The target is an ASCH domain-containing protein from Micrococcales, possibly just one domain of the full protein. The site spans its N-terminal segment, neighbouring strands and loops, and part of a helix. The binder is a nanobody, numbered sequentially along its chain rather than by an antibody scheme.

Target sequence: MPVQQQVIEFHPRHRAAVLNGTKTLTVRWNEAITVGAAWLAFDPAGREMLDGVVLKIQRFPLNKLTAAAVRAPENTDMAEYVRQLRENYYPSMPTDALLDVVHFRIQGPQHR

Starting nanobody: EVQLVESGGGLVQAGGSLRLSCVASGITYPLTSMAWYRQPPGNERDWVATILTRRTFYADSVKGRFTVSRDNAKNTLYLQMNSLEPEDTATYYCWDMSSRIWGQGTLVTVSS

The two are predicted to dock like this:
Amino acid sequence: MPVQQQVIEFHPRHRAAVLNGTKTLTVRWNEAITVGAAWLAFDPAGREMLDGVVLKIQRFPLNKLTAAAVRAPENTDMAEYVRQLRENYYPSMPTDALLDVVHFRIQGPQHR
Amino acid sequence: EVQLVESGGGLVQAGGSLRLSCVASGITYPLTSMAWYRQPPGNERDWVATILTRRTFYADSVKGRFTVSRDNAKNTLYLQMNSLEPEDTATYYCWDMSSRIWGQGTLVTVSS
Repeated sequence: MPVQQQVIEFHPRHRAAVLNGTKTLTVRWNEAITVGAAWLAFDPAGREMLDGVVLKIQRFPLNKLTAAAVRAPENTDMAEYVRQLRENYYPSMPTDALLDVVHFRIQGPQHR
Repeated sequence: EVQLVESGGGLVQAGGSLRLSCVASGITYPLTSMAWYRQPPGNERDWVATILTRRTFYADSVKGRFTVSRDNAKNTLYLQMNSLEPEDTATYYCWDMSSRIWGQGTLVTVSS
């Protein structure tokens, strides 16, 4: 019986960092992401998905998101971080949004 | 078991429109990550369009003419095809990225 796994989309530029384990966190708004197995997708056709797992999800009000929470350098301009997140991905994100900090990793050998 | 059933194919004159449907059953995650592929006679399956949670993607050959959408209440994926050309003649398949299951296909024939 096939097991349905959630799909988490990433920009193709992140594939190498996800594969080598240096990117293990992503910030999302209003997405149905849960703890557990996930396909990590890096192309529109979905042919080269990686097998991953969501380990935990931390939820923050937008105005409480810190550099530490997203594993960014301490001097990161978090207003600019949030502005880019809204502009690039979530133009309708309200000022009282709750953001999910999604912790994940790849699992097992990928693609043979 | 996830099953996908396409419908809405048929014979249409060039310049015409069709709307394809793909009804999904046995889904345990939201229907958020789906794609349309097509297989022209005597050719391999080609990617057409993908719908993710908040983004859609289209092959260059169909941009501006095709629109992918979904109705989660009906577990249904749609492909609206406008300004059809003879080169759009193919069997159209939906594909669920979460389960990696294909539908059976629906034939679209565009006559000149």

All structures and outcomes here are computed, and none has been checked by experiment. Each round mutates the parent, meaning the best design so far.

Round 1 is Thr50Val in CDR2, where the threonine hydrogen-bonds to the backbone of target Pro44. The Thr50Val variant is thought to leave the nanobody less able to bind. Valine packs against target Pro44 and Ala45 but has no hydroxyl, so the missing hydrogen bond is the likely cost. Thr50 stays.

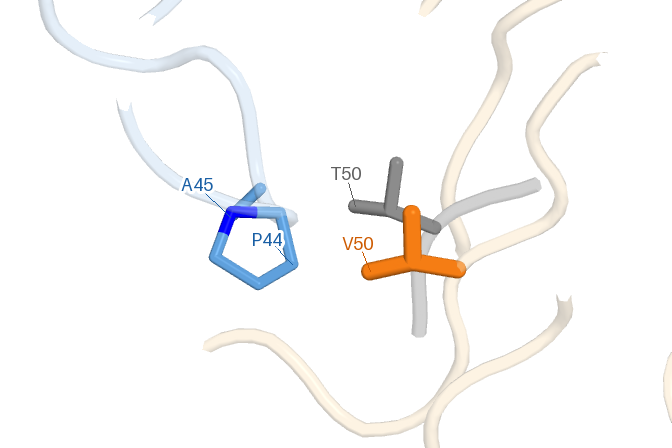
Thr50Val beside Pro44 and Ala45, with the old side chain gray, the new one orange and target residues blue. Only one of the repeated predictions is pictured each time, with dashes for its possible hydrogen bonds; the text follows the consensus of the predictions, so the two can differ.

Round 2, Arg54Tyr, replaces a CDR2 arginine that forms a salt bridge with target Glu31 and rests against Tyr90. It probably makes no difference to binding. Tyrosine keeps the Tyr90 contact, adds target Trp29 and hydrogen-bonds to Asn30, which may offset the lost bridge. The parent is unchanged.

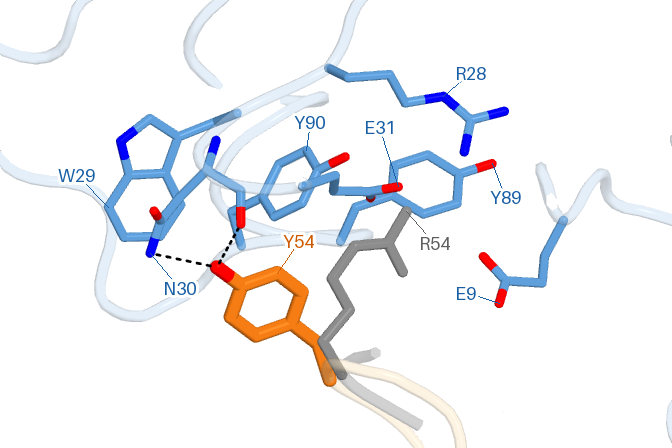
Arg54Tyr with target Trp29, Asn30, Glu31 and Tyr90.

Round 3 is Ile101Phe, at a CDR3 residue touching target Pro2. Introduced into the parent, it produces no net change in predicted binding. Phenylalanine finds no steady partner, suggesting that the Pro2 contact matters little. Ile101 stays.

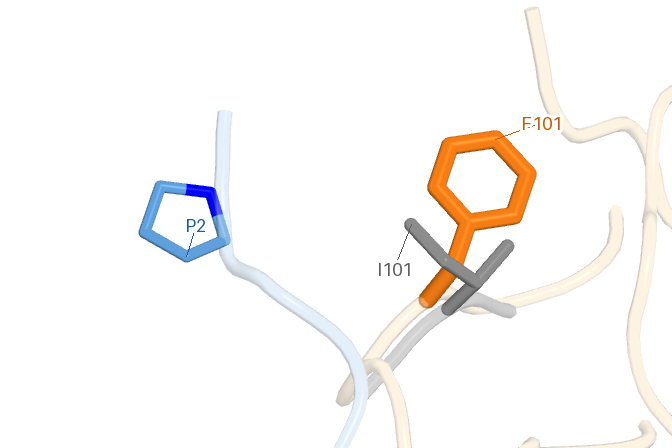
Ile101Phe near target Pro2.

Round 4 pairs Leu31Asn in CDR1 with Thr53Asn in CDR2. The leucine has no stable target contact, and the threonine only grazes target Glu31. Adding both should make binding tighter. Asn53 hydrogen-bonds to target Glu31, while Asn31 just brushes Ala32. An amide suits a carboxylate partner, and removing an idle hydrophobic side chain may also help, but the effects can't be separated. Both go into the parent.

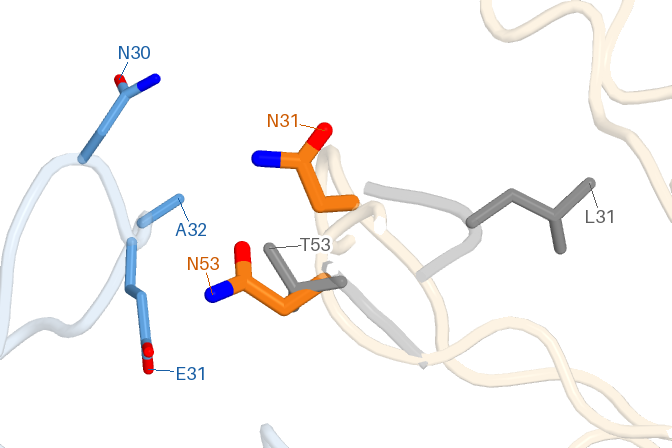
Thr53Asn and Leu31Asn with target Asn30, Glu31 and Ala32.

Round 5 is Phe57Tyr, at a CDR2 ring lying against target Glu9 and Pro44. When it is introduced, modelled binding improves. Tyrosine preserves that packing and hydrogen-bonds to Glu9, a plausible source of the gain, while binder Arg55 picks up a bond to the backbone of target Tyr89. Tyr57 is carried forward.

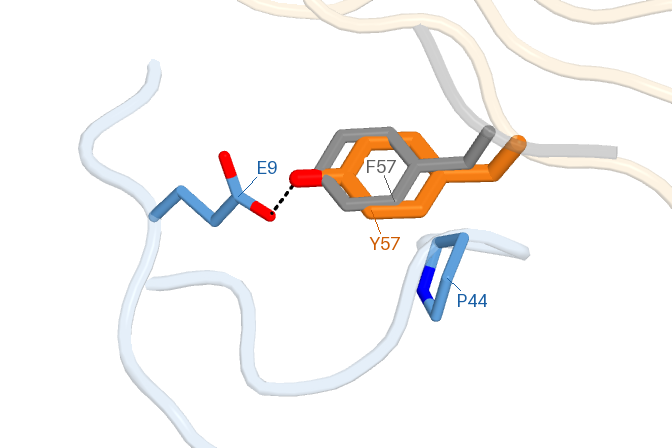
Phe57Tyr with target Glu9 and Pro44.

Round 6 tries Ser98Asn in CDR3, where the serine's backbone hydrogen-bonds to target Gln5 and Trp39. When you put it in, predicted affinity holds. Those bonds survive, and an extra one to the Gln5 backbone brings no evident benefit, so the main chain seems to do the work. Ser98 stays.

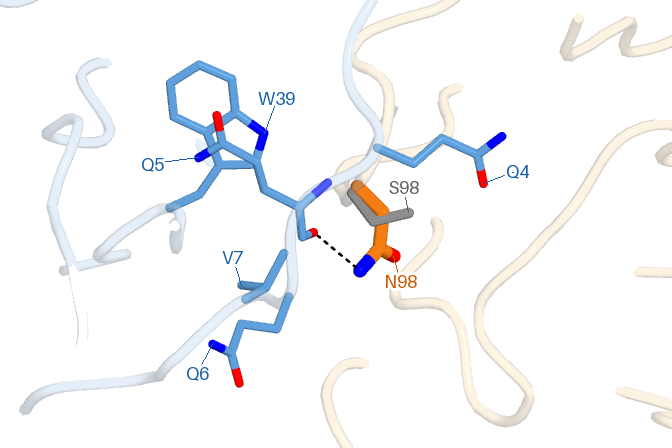
Ser98Asn with target Gln5 and Trp39.

Round 7 combines Leu52Trp, Ser98Asn and Arg100Ile. Leu52 in CDR2 touches target Val7 and Glu9, Ser98 bonds as before, and Arg100 in CDR3 lies against target Trp39 and Met49. This variant is thought to be far less able to bind. The old partners remain and Trp52 adds target Ile8, but the nanobody shifts position. Ser98Asn was neutral alone, which points to the other mutations or the combination. None is kept.

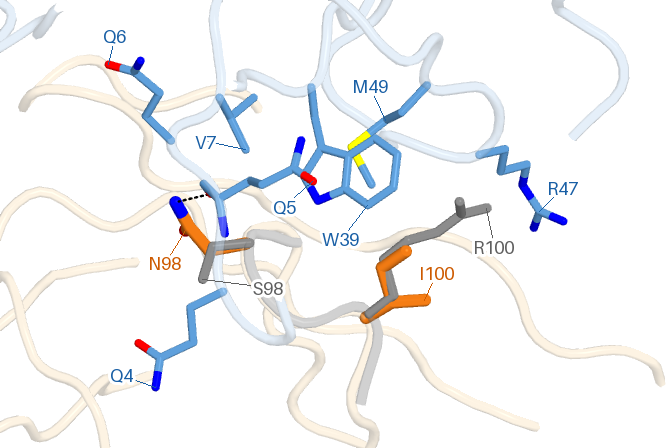
Ser98Asn and Arg100Ile with target Gln5, Trp39 and Met49.

Round 8 brings Gly26Ser and Tyr29Lys in CDR1, plus Asn53Tyr. Gly26 and Tyr29 hydrogen-bond to target Gln4, Tyr29 also packs along Gln4 to Gln6, and Asn53 only skims target Val7 and Glu31 in this parent's model. The set probably impairs binding. Tyr53 leans on Glu31, but Ser26 and Lys29 hardly reach Gln4, and binder Thr28 loses its backbone bond there. A looser hold on the glutamines may be responsible. The parent stands.

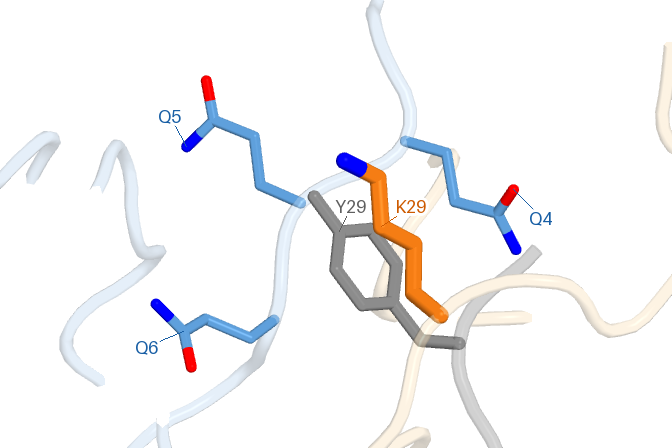
Tyr29Lys with target Gln4, Gln5 and Gln6.

Round 9 takes Arg100Ile alone, replacing the arginine against target Trp39 and Met49. Introduced into the parent, it produces a predicted loss in binding. Isoleucine touches both residues too, so those contacts don't explain the drop. Arginine's long, flat-ended, cationic side chain may simply suit a tryptophan neighbour better. Arg100 stays.

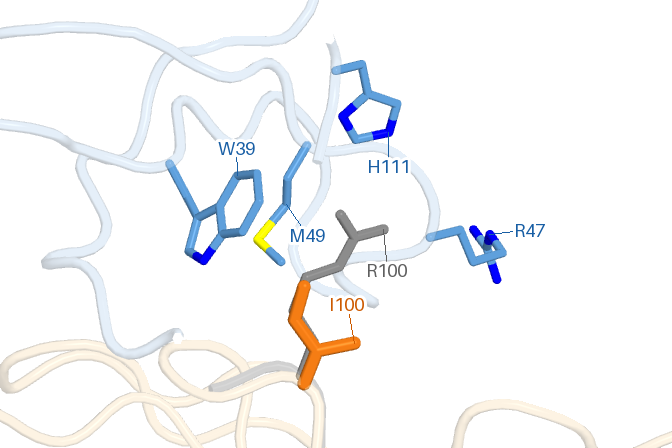
Arg100Ile with target Trp39 and Met49.

Round 10 makes Tyr57Thr, Met97Ile and Arg100Trp. Tyr57 engages target Glu9 and Pro44, Met97 in CDR3 touches target Val7 and Met49, and Arg100 meets Trp39 and Met49. Adding these should make binding much weaker. No reliable binding position emerges, so there are no new contacts to interpret and no single mutation to blame. All are dropped.

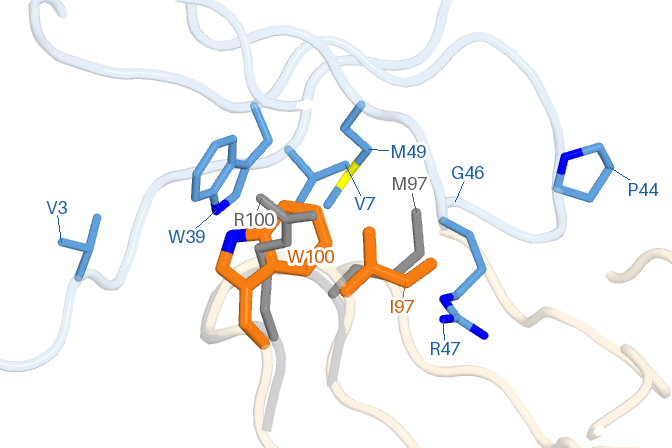
Arg100Trp and Met97Ile, with the variant overlaid on the parent's pose, near target Val7, Trp39 and Met49.

Round 11 is Arg100Thr, again at the contact with target Trp39 and Met49. When it is introduced, predicted binding is greatly weakened. The complex is too uncertain to read, although a short, branched side chain plausibly can't cover what arginine does. The parent keeps Arg100.

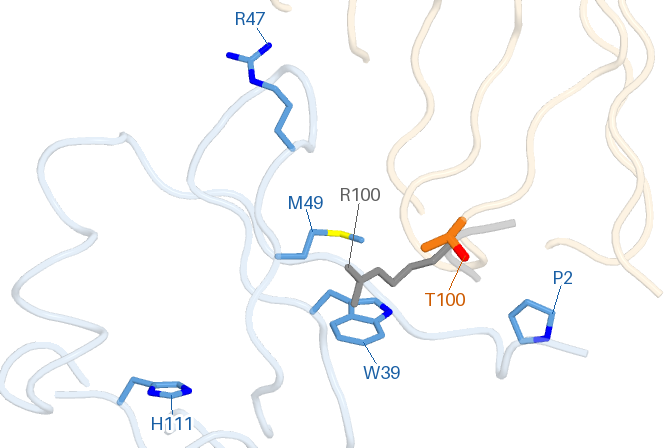
Arg100Thr near target Trp39 and Met49.

Round 12 combines Tyr29Ile, Leu52Trp and Arg55Gly. Tyr29 lies along target Gln4 to Gln6, Leu52 touches Val7 and Glu9, and Arg55 in CDR2 packs against target Tyr89 and bonds to its backbone. When you put all three in, predicted affinity rises. Ile29 keeps the glutamine packing, Gly55 loses contact, and Trp52 spreads across target Glu9 and Ala41 through Pro44. Binder Ser33 now hydrogen-bonds to Glu9, while Tyr57 no longer does. The broad indole contact is a tempting explanation, but it isn't isolated, and Trp52 sat differently in round 7. This becomes the parent.

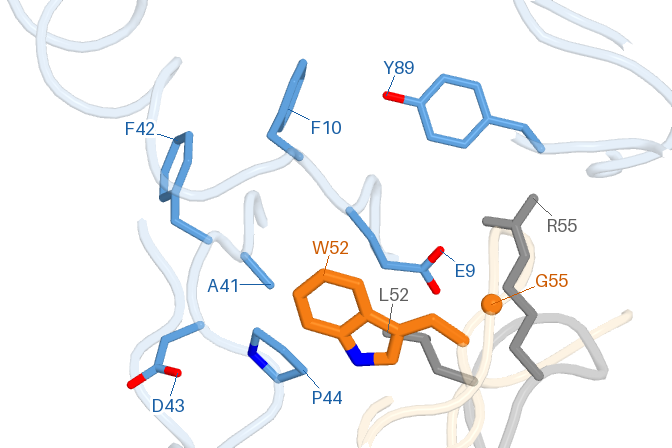
Leu52Trp and Arg55Gly with target Glu9, Ala41 through Pro44, and Tyr89.

Round 13 pairs Arg54Pro with Tyr57Trp. Arg54 now bridges to target Glu31, hydrogen-bonds to Tyr90 and the Val27 backbone, and packs against Tyr89, Tyr90 and the like-charged Arg28. Tyr57 rests on target Pro44. The variant is thought to be much less able to bind. Trp57 still meets Pro44, but Pro54 retains only the tyrosine packing, and CDR1 loses backbone bonds to target Gln4. Proline can't donate hydrogen bonds and may distort the loop, though Trp57 could contribute. Neither is kept.

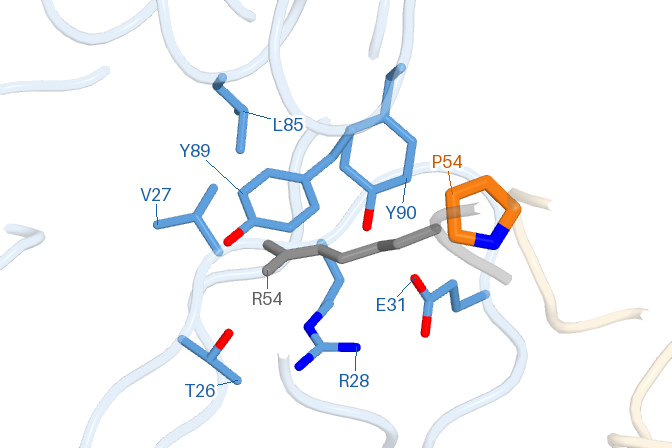
Arg54Pro with target Val27, Arg28, Glu31, Tyr89 and Tyr90.

Round 14 is Ser98Arg with Arg100Ser. Ser98 pairs backbone to backbone with target Gln5, and Arg100 covers Trp39 and Met49. The swap probably impairs binding severely. Arg98 touches target Val7 instead of bonding to Gln5, and Ser100 has no lasting contact, so an arginine nearby apparently can't substitute. The parent is unchanged.

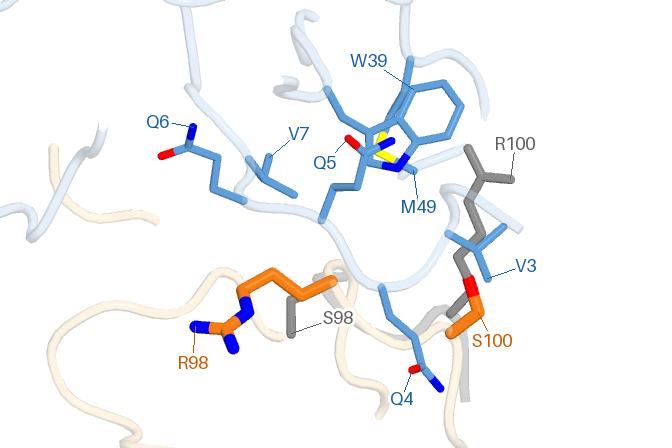
Ser98Arg and Arg100Ser with target Gln5, Val7, Trp39 and Met49.

Round 15 joins Thr28Ser with Arg100Val. Thr28 in CDR1 packs and hydrogen-bonds with target Gln4, while Arg100 sits against Trp39 and Met49. Introduced into the parent, they produce a large computed loss in binding. Ser28 keeps the bonds without the packing, and Val100 reaches Trp39 but not Met49. Both smaller side chains cover less surface, so either may contribute. Both are discarded.

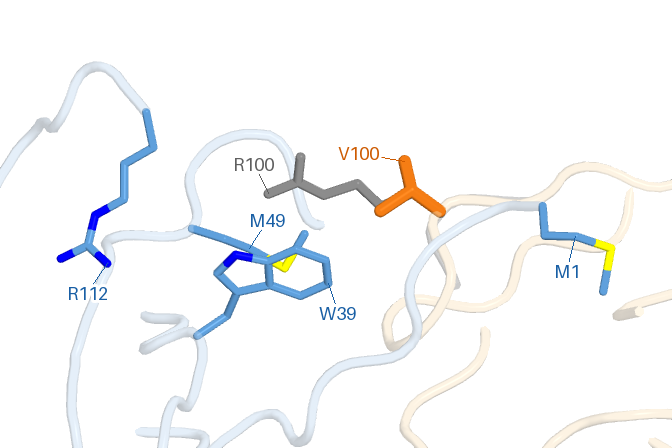
Arg100Val with target Trp39 and Met49.

Round 16 tries Trp52Lys and Ser98Tyr, replacing the indole over target Glu9 and Ala41 through Pro44, and the serine paired with Gln5. Adding them should make binding far weaker. The predicted placement is unreliable, so lost aromatic packing and crowding near Gln5 are only guesses. The parent stands.

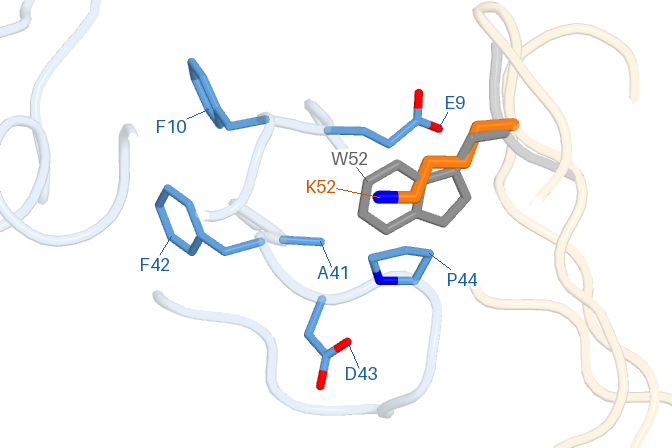
Trp52Lys, with the variant overlaid on the parent's pose, near target Glu9 and Ala41 through Pro44.

Round 17 is Thr28Val with Arg100Glu, altering the contacts with target Gln4 and with Trp39 and Met49 respectively. When they are introduced, modelled binding is sharply weakened. Val28 loses the hydrogen bonds to Gln4. Glu100 keeps both partners and adds a salt bridge to target Arg112, which apparently can't make up for the lost hydroxyl, the lost arginine or both. Neither is kept.

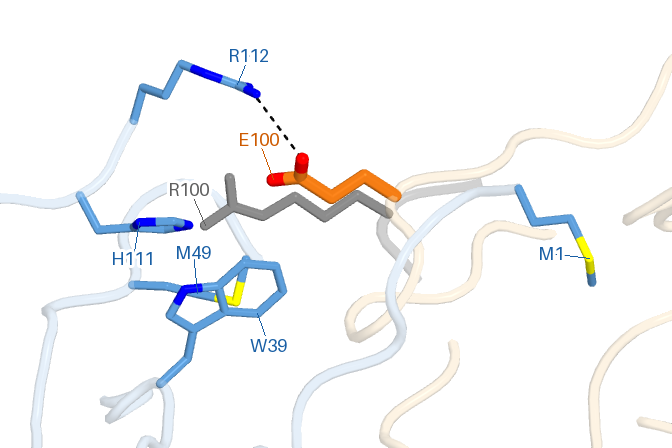
Arg100Glu with target Trp39, Met49 and Arg112.

Round 18 makes Met97Phe and Ser99Phe in CDR3. Met97 packs against target Val7, Ala41 and Met49, while Ser99 only brushes Val3 and Gln4. When you put both in, predicted affinity holds. Phe99 lies along target Pro2 to Gln4, but Phe97 gives up Ala41 and binder Gly26 loses its bond to Gln4, so gains and losses may cancel. The parent is retained.

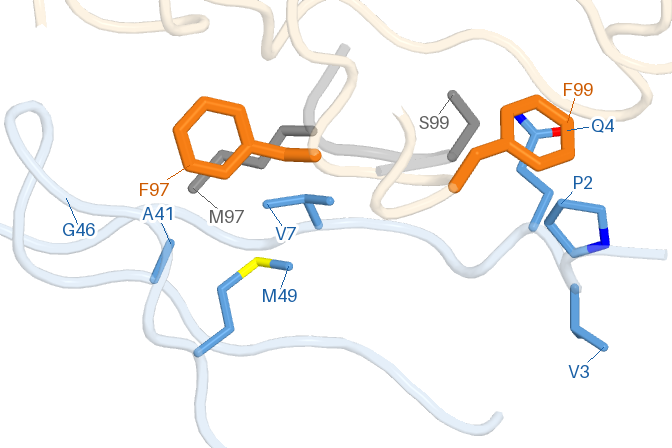
Met97Phe and Ser99Phe with target Pro2 to Gln4, Val7, Ala41 and Met49.

The best design is therefore the round 12 parent, carrying Tyr29Ile, Leu31Asn, Leu52Trp, Thr53Asn, Arg55Gly and Phe57Tyr. It is predicted to bind far better than the starting nanobody, with a confidently modelled interface.

Its sequence: EVQLVESGGGLVQAGGSLRLSCVASGITIPNTSMAWYRQPPGNERDWVATIWNRGTYYADSVKGRFTVSRDNAKNTLYLQMNSLEPEDTATYYCWDMSSRIWGQGTLVTVSS

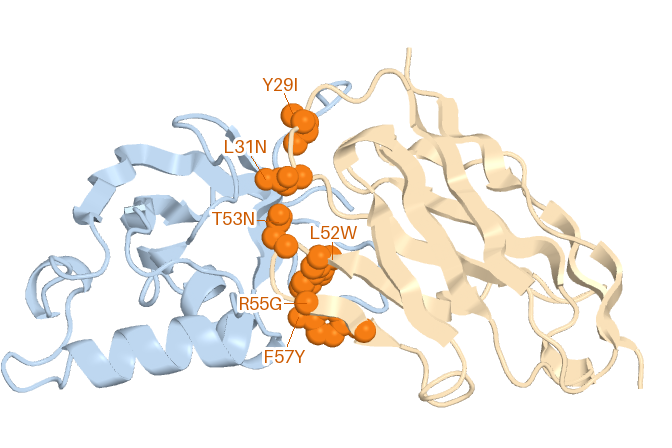
The final complex, with the target pale blue, the binder pale orange and side chains that differ from the start as orange spheres.

The predictions favor keeping binder Arg100 against target Trp39 and Met49. Every variant replacing it fares worse, though only isoleucine and threonine are tested alone. They also favor a hydroxyl at binder position 50 for the Pro44 backbone, and tyrosine over phenylalanine at 57. With less certainty, since the mutations come in groups, they favor tryptophan at 52 across the target's Ala41 to Pro44 stretch, alongside Gly55, and asparagine at 53 near target Glu9 and Glu31. Position 54 seems to want a large side chain that can both pack and hydrogen-bond.

Along the target's N-terminal glutamines, the models favor binder Gly26 and Thr28 for hydrogen bonding, isoleucine at 29 for packing, and a small polar residue at 98 that preserves the backbone pairing with Gln5. They argue against disturbing those bonds, shortening residue 100 or reversing its charge, and they show no net reward for extra aromatic bulk near target Pro2.